The starting design is a 79-residue minibinder that lays its second helix against the target, with the following loop and the start of its third helix extending the interface. The target is a mycothiol-dependent maleylpyruvate isomerase metal-binding domain-containing protein from Actinomycetes.

Target sequence: MTDVLTTVLDDLTAEGDVLDALVADLDEAGWRTPTPAPGWDVATQISHLAWTDEVAVKAATDKEAWDEAVVLAIADPTGFVDTEAIAGAEAAPADLLARWRSGRTALRETLAAFDGGKMPWFGPPMSPTSMATARLMETWAHSLDVHDALGVTPEPSDRIRHVAHLAVRTRDFSFVTQDLVPPSAEFRIDLVSPSGNVWSFGPEDAEQTVTGSALDLCLLATQRVNRADTDLVATGPDADRWLDIAQCFAGPPGEGRSKA

Starting binder sequence: NKEYYISLALFLVRYFKKNYPDEPLVSWIFYIFPFYYSAATSATEEDPGELDISIDDPDFIEWVKKVIKILQKLLKKLQ

The predicted pose of the binder on its target:
Amino acid sequence: MTDVLTTVLDDLTAEGDVLDALVADLDEAGWRTPTPAPGWDVATQISHLAWTDEVAVKAATDKEAWDEAVVLAIADPTGFVDTEAIAGAEAAPADLLARWRSGRTALRETLAAFDGGKMPWFGPPMSPTSMATARLMETWAHSLDVHDALGVTPEPSDRIRHVAHLAVRTRDFSFVTQDLVPPSAEFRIDLVSPSGNVWSFGPEDAEQTVTGSALDLCLLATQRVNRADTDLVATGPDADRWLDIAQCFAGPPGEGRSKA
Amino acid sequence: NKEYYISLALFLVRYFKKNYPDEPLVSWIFYIFPFYYSAATSATEEDPGELDISIDDPDFIEWVKKVIKILQKLLKKLQ
Repeated sequence: MTDVLTTVLDDLTAEGDVLDALVADLDEAGWRTPTPAPGWDVATQISHLAWTDEVAVKAATDKEAWDEAVVLAIADPTGFVDTEAIAGAEAAPADLLARWRSGRTALRETLAAFDGGKMPWFGPPMSPTSMATARLMETWAHSLDVHDALGVTPEPSDRIRHVAHLAVRTRDFSFVTQDLVPPSAEFRIDLVSPSGNVWSFGPEDAEQTVTGSALDLCLLATQRVNRADTDLVATGPDADRWLDIAQCFAGPPGEGRSKA
Repeated sequence: NKEYYISLALFLVRYFKKNYPDEPLVSWIFYIFPFYYSAATSATEEDPGELDISIDDPDFIEWVKKVIKILQKLLKKLQ
């Protein structure tokens, strides 16, 4: 019997393996290729993922080390992520790749062994399953930036169900970041997965709806695509507004992706 | 009760955004708190283990209390 945690951890491993395969044989110039994230090259992207995996391990296993990470975050709340990512990217590519691989292994082992409770985080305490889900979304989104930098079309996978779920769960946050009042009623959201399955969220009789591909919703909510380039269809004024403002990450609204 | 703490935290986050928008901790908490509050209020039984943040979770409420304490300390410092 495979529990939810094992399923999410397997998907996180698979997503990380896709990105690992993409970068493993790059020469130095490949690692220094700029990505769509301003100021971040491929090495910076991997450094950020490695750092965040390491911090999650500290949160779960080492209260003193976690408290030190919190002190760093408080000292520079708007800059510490960027600073740590850029600093780690100065390492030789082979050393950076080894660091990231080690951290991914340590994180999986730590989450799989975590004894029933929740670990501290920069938000509320996180179960190991919630942490794995968050790490999966981040790995997927940053992997898209690396694929773009290297001119490689990513292969869609049903593993994005976790990202779609997060996008739906953070609907109201999208409105709040725009100083808008969230709708009081749920939308009905019907998505076609990469493999052709239908994923549905919300009540069947909802007045407002969203339909389209799950991939396009996930790309939109991570701000990797312009709405005009999606197949998403909204019915209702709040659903229509949501497709212009969707974000499933905790941070300021981005500038969005330009229309192709 | 949990409703009191949530209401107070929401008030403080909005108060700081309005009155101290350039304070670095405020910029960070303004996105962190509403993000996780949105996730917590939209919790369903459909996939409860995949993203198991809920306003009914005592650990979530303890975090809300911690946010309140942080913002109250910051307010004293800024006044």

Binder Y31 and F35 gather around target F173, the binder's loop runs past target R169 and S130, and binder Y36, F60 and W63 cover target P124. All structures here are predicted, and the binding outcomes are computed from them rather than measured.

True or false: A39->I would cost the binder some of its binding to the target. False; it is predicted to gain binding. In helix 2, binder A39 offers only a backbone hydrogen bond to target R169. Isoleucine keeps that bond and nestles against target L166, R169 and T170, probably filling space that alanine leaves empty. Although binder S38 and S42 give up some contacts, this variant becomes the running best.

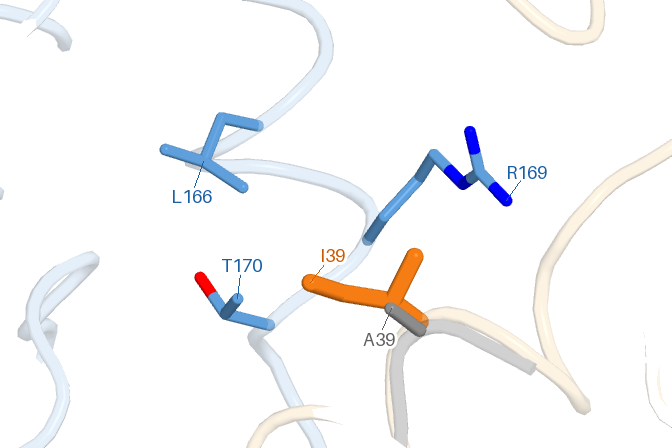
A39->I beside target L166, R169 and T170, with the old side chain gray, the new one orange and target residues blue. These views use one predicted model apiece and draw its polar contacts as dashes; the description keeps to bonds found in a majority of the models.

Can the variant with Y4->F and A43->S out-bind the running best? No, the prediction is a tie. Binder position 4, in helix 1, has no lasting contact with the target with or without its hydroxyl, and the new loop serine only grazes target E186. Neither replacement is kept.

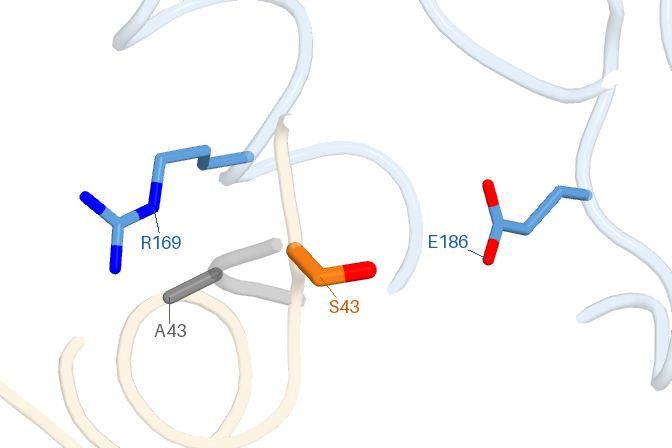
A43->S with target R169 and E186.

Does the Y31->M variant gain or lose affinity for the target? Neither; predicted affinity is about unchanged. The helix 2 tyrosine lies against target F173, T177, G251 and P252, while methionine reaches only the last two. Added contacts from binder S38 and D59 may compensate. The running best keeps Y31.

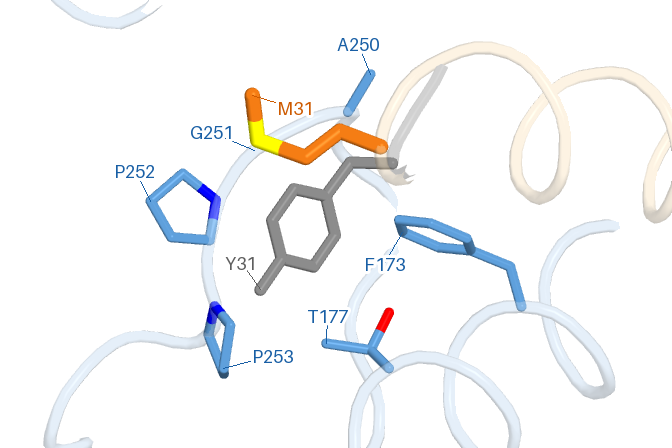
Y31->M among target F173, T177 and A250 to P253.

Does D59->N make the binder stick better? No, modelled binding stays roughly where it was. In helix 3, asparagine rests against target K118 as aspartate does, and also meets target P125. The charge seems dispensable here, perhaps because binder D57 already pairs with that lysine. D59 stays.

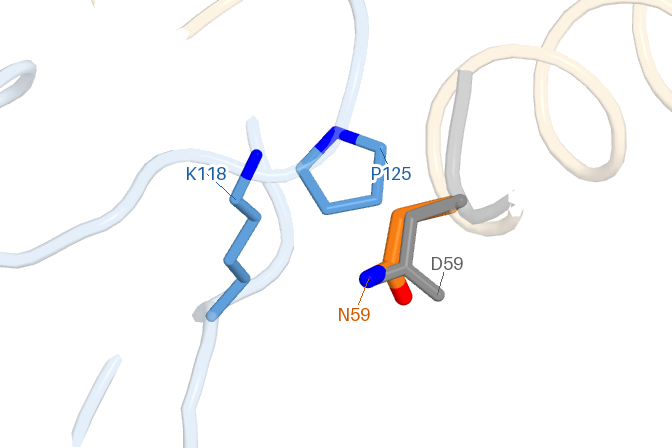
D59->N with target K118 and P125.

True or false: G49->S, D57->F and D59->Y together would weaken binding. True, and the predicted loss is large. Phenylalanine at loop position 57 forfeits the salt bridge to target K118, and tyrosine at 59 touches that lysine without offering a charge. Binder S49 only brushes target V4, while neighbouring binder E50 loses contacts with target T133, R161 and H162. Both the missing acids and the disturbed loop could be responsible, and the variant is set aside.

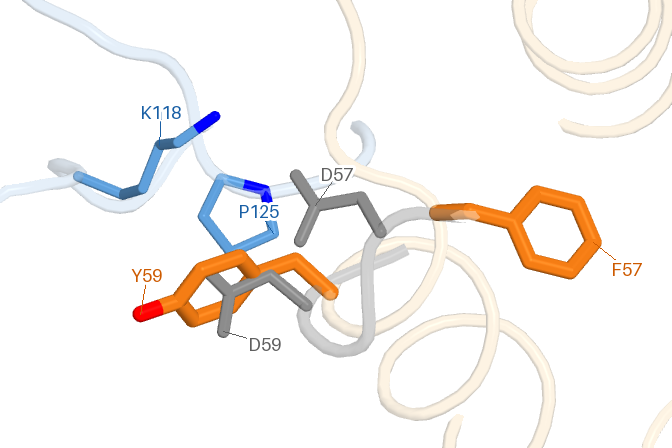
D59->Y and D57->F with target K118 and P125.

Can the Y36->F variant bind more tightly than the running best? No, it is predicted to tie. Either ring at this helix 2 position lies over target G123 and P124, which suggests that the hydroxyl adds little. Y36 is retained.

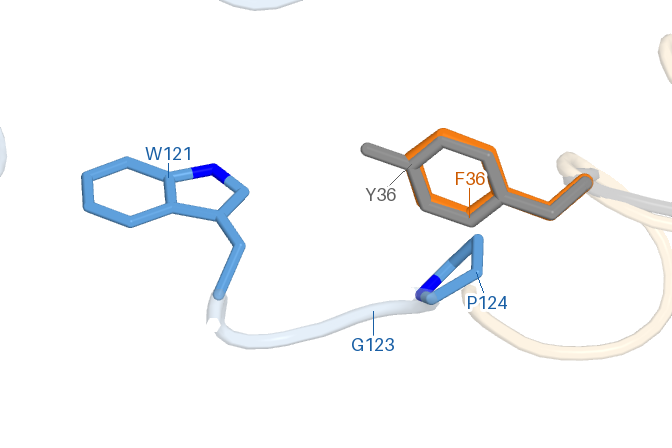
Y36->F beside target W121, G123 and P124.

Is affinity gained or lost with T41->K and E50->D? The variant gains predicted affinity. Binder T41 in helix 2 has no steady partner, whereas the longer, positive lysine forms a salt bridge with target D172. In the loop, aspartate keeps glutamate's hydrogen bonds to target T133 and H162 and adds one to H165, while giving up target V4 and the salt bridge to R161. Either replacement could supply the gain, and both enter the running best.

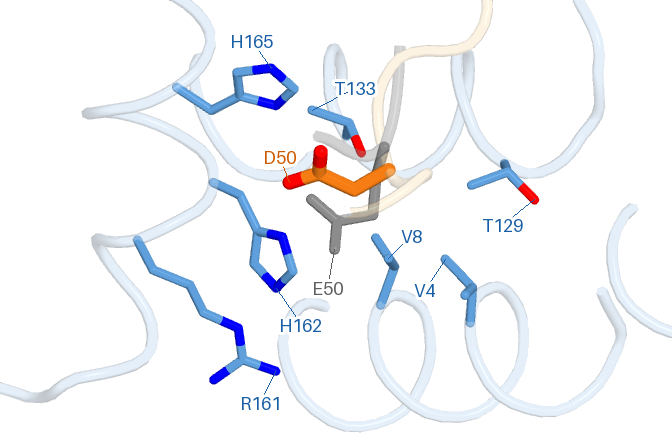
E50->D with nearby target residues, including T133, R161, H162 and H165.

Does I39->W help the binder hold on to the target? No, it makes predicted binding far worse. Tryptophan retains the backbone hydrogen bond and the contact with target L166, but loses isoleucine's fit against target R169 and T170. The rigid double ring is probably too bulky for this space, so I39 stays.

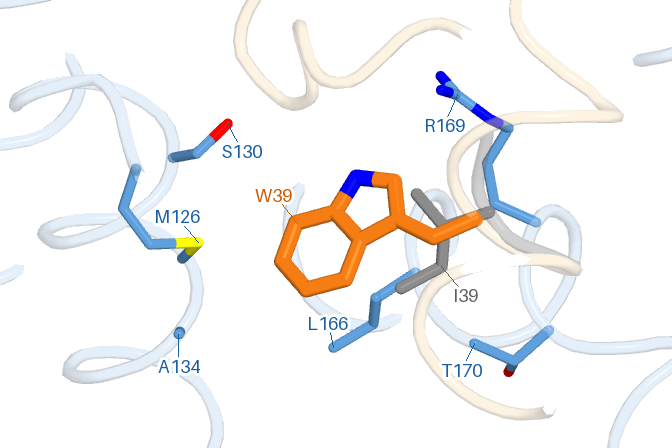
I39->W with surrounding target residues, including L166, R169 and T170.

True or false: combining W28->F, P34->E and D52->T would cost some binding. False; computed binding improves. In helix 2, the smaller ring at 28 stays on target P77 and trades F122 for F80, while glutamate at 34 meets target F173 and V176 as proline does. In the loop, threonine preserves aspartate's hydrogen bonds to target S127 and S130. Binder L25 and F30 pick up contacts, though binder K17 loses its salt bridge to target D179. Removing a proline may steady the helix, but no replacement is tested alone. All three join the running best.

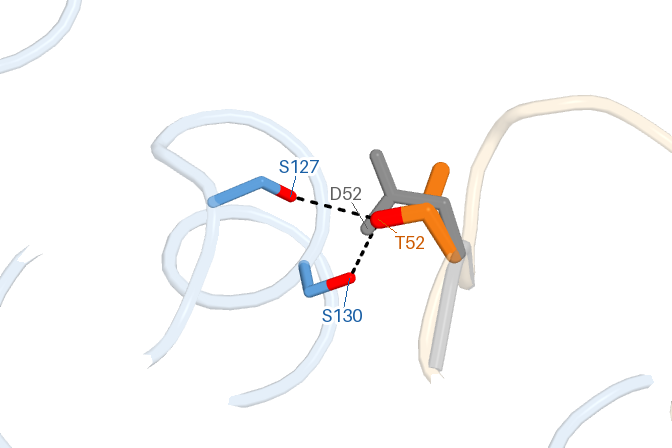
D52->T with target S127 and S130.

Can the D47->R variant out-bind the running best? No, the two come out level in the prediction. Reversing this loop charge removes a salt bridge to target R169 and a contact with H165, and puts arginine near the similarly charged target R161. New contacts from binder T44 to target F201 and from binder E45 to target H165 may offset the cost. D47 remains.

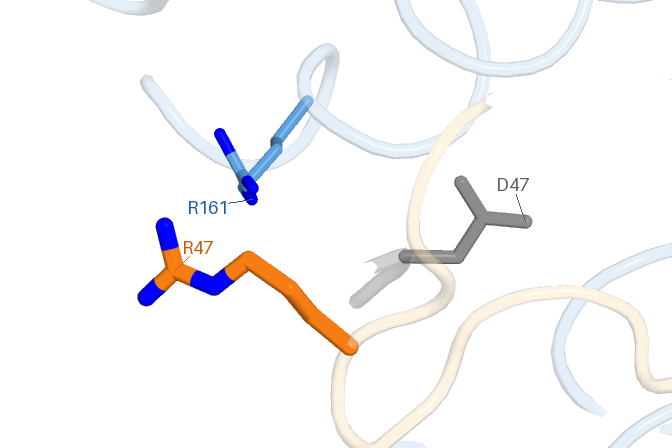
D47->R near target R161, with the old binder laid onto the new pose.

Does a variant carrying F35->I, D57->L and D59->G gain or lose affinity? It loses a great deal of predicted affinity. In helix 2, isoleucine keeps phenylalanine's contacts with target T170, F173, F249 and A250 but misses C248. Leucine and glycine remove the salt bridges that binder D57 and D59 now both make to target K118. Replacing this acidic pair again accompanies a large loss, although the missing ring may also matter. None of these is kept.

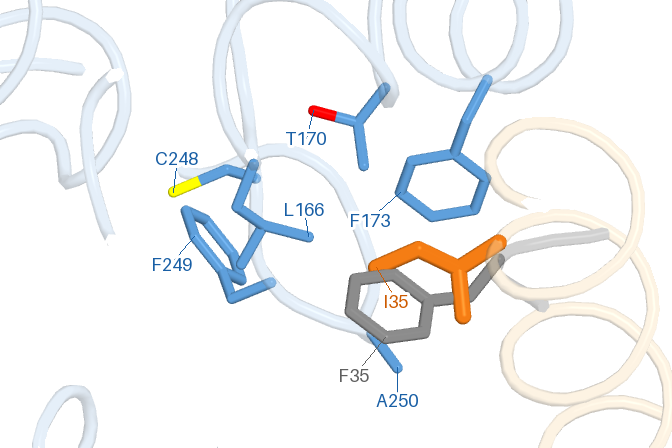
F35->I among target L166, T170, F173 and C248 to A250.

Would I32->Q make the binder stick better? No, expected binding is about the same. Both side chains at this helix 2 position only skim target F122, G123 and A250, so a polar group probably has little to disrupt. The running best keeps I32.

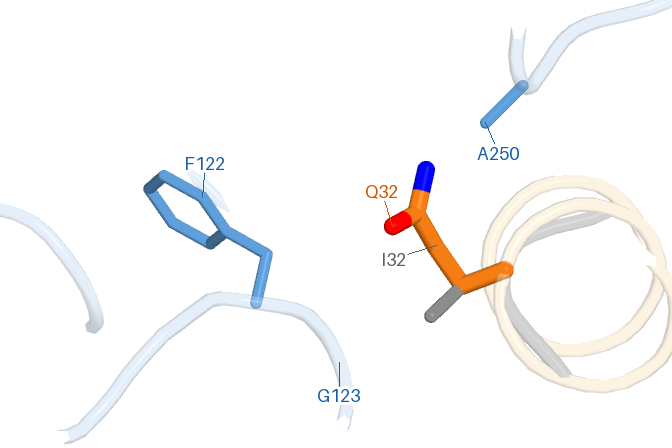
I32->Q with target F122, G123 and A250.

True or false: P24->D, I39->E and D57->H would together reduce binding. True, binding is predicted to fall. Aspartate at 24, in helix 2, stays on target P77 and adds a hydrogen bond to T78. However, glutamate at 39 loses target L166 and T170, and histidine at 57 gives up the salt bridge to target K118. Either loss could outweigh the new bond, and the variant is dropped.

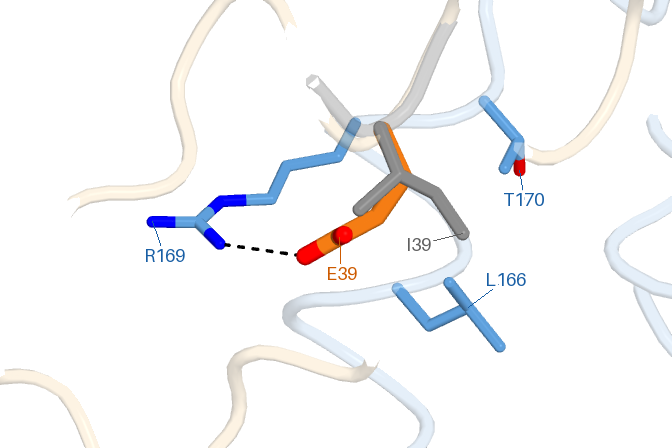
I39->E beside target L166, R169 and T170.

Can the variant with P24->L, Y36->R and D50->H beat the running best? No, its modelled binding falls short. Leucine adds a contact with target T78, but arginine covers only target P124 where tyrosine also covers G123. Histidine at 50 contacts target V4 and S130 in place of aspartate's hydrogen bonds to T133, H162 and H165. That lost network is a plausible cause, though it is not isolated. The running best is unchanged.

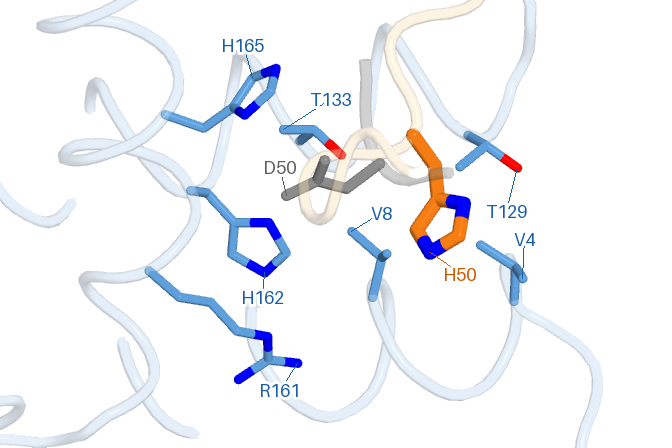
D50->H with nearby target residues, including V4, T133, H162 and H165.

Does I39->R raise or lower affinity? It lowers predicted affinity. Arginine touches target L166, R169 and T170 just as isoleucine does, so the contacts alone explain little. A positive charge beside target R169 and the nonpolar L166 is probably unfavorable. I39 is retained.

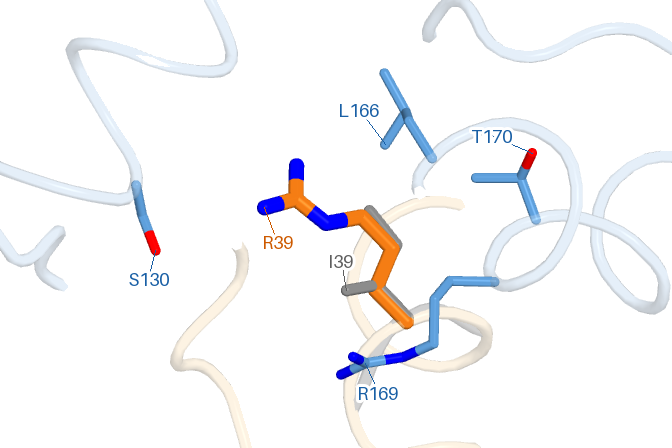
I39->R with target S130, L166, R169 and T170.

Do S38->K and L51->Y give the binder a better grip? No, they make predicted binding worse. Lysine in helix 2 loses serine's hydrogen bonds to the backbone of target R169 and F173. In the loop, tyrosine gives up leucine's packing against target R169 and spreads onto M126, S130, T133 and A134, while binder I39 loses its packing with target L166 and R169. The larger side chains may crowd their neighbours, and neither is kept.

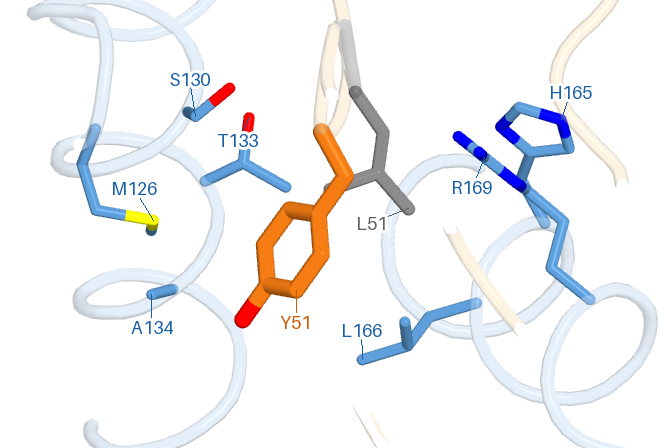
L51->Y with surrounding target residues, including M126, T133, L166 and R169.

The best design overall carries W28->F, P34->E, A39->I, T41->K, E50->D and D52->T. It is predicted to bind far better than the start, with a confidently modelled interface.

Final binder sequence: NKEYYISLALFLVRYFKKNYPDEPLVSFIFYIFEFYYSIAKSATEEDPGDLTISIDDPDFIEWVKKVIKILQKLLKKLQ

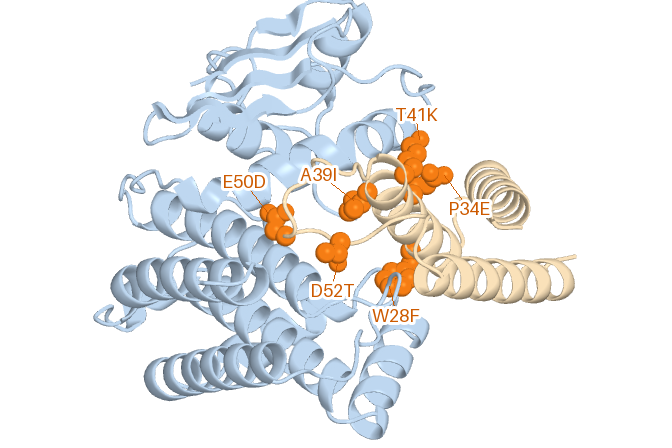
The whole final complex, with the target pale blue, the binder pale orange and side chains that differ from the start as orange spheres.

Against this target, the predictions favor a nonpolar helix face supported by well-placed polar groups. The clearest preference is at binder position 39, where a medium-sized nonpolar isoleucine fits against target L166, R169 and T170 better than alanine, tryptophan or arginine. Binder F35 and Y31 cover the patch around target F173, and binder Y36, F60 and W63 cover target P124, with methionine tolerated at 31 and phenylalanine at 36. Binder F28, E34 and T52 are favored as a group.

The polar preferences rest on combined replacements and are less certain. They point to lysine at binder 41 for target D172, aspartate at binder 50 for target H162 and H165, a small hydrogen-bonding serine at binder 38, and an acid near target K118, particularly at binder 57. The predictions argue against great bulk or charge at binder 39, enlarging 38 and 51 together, and stripping the acids from both 57 and 59.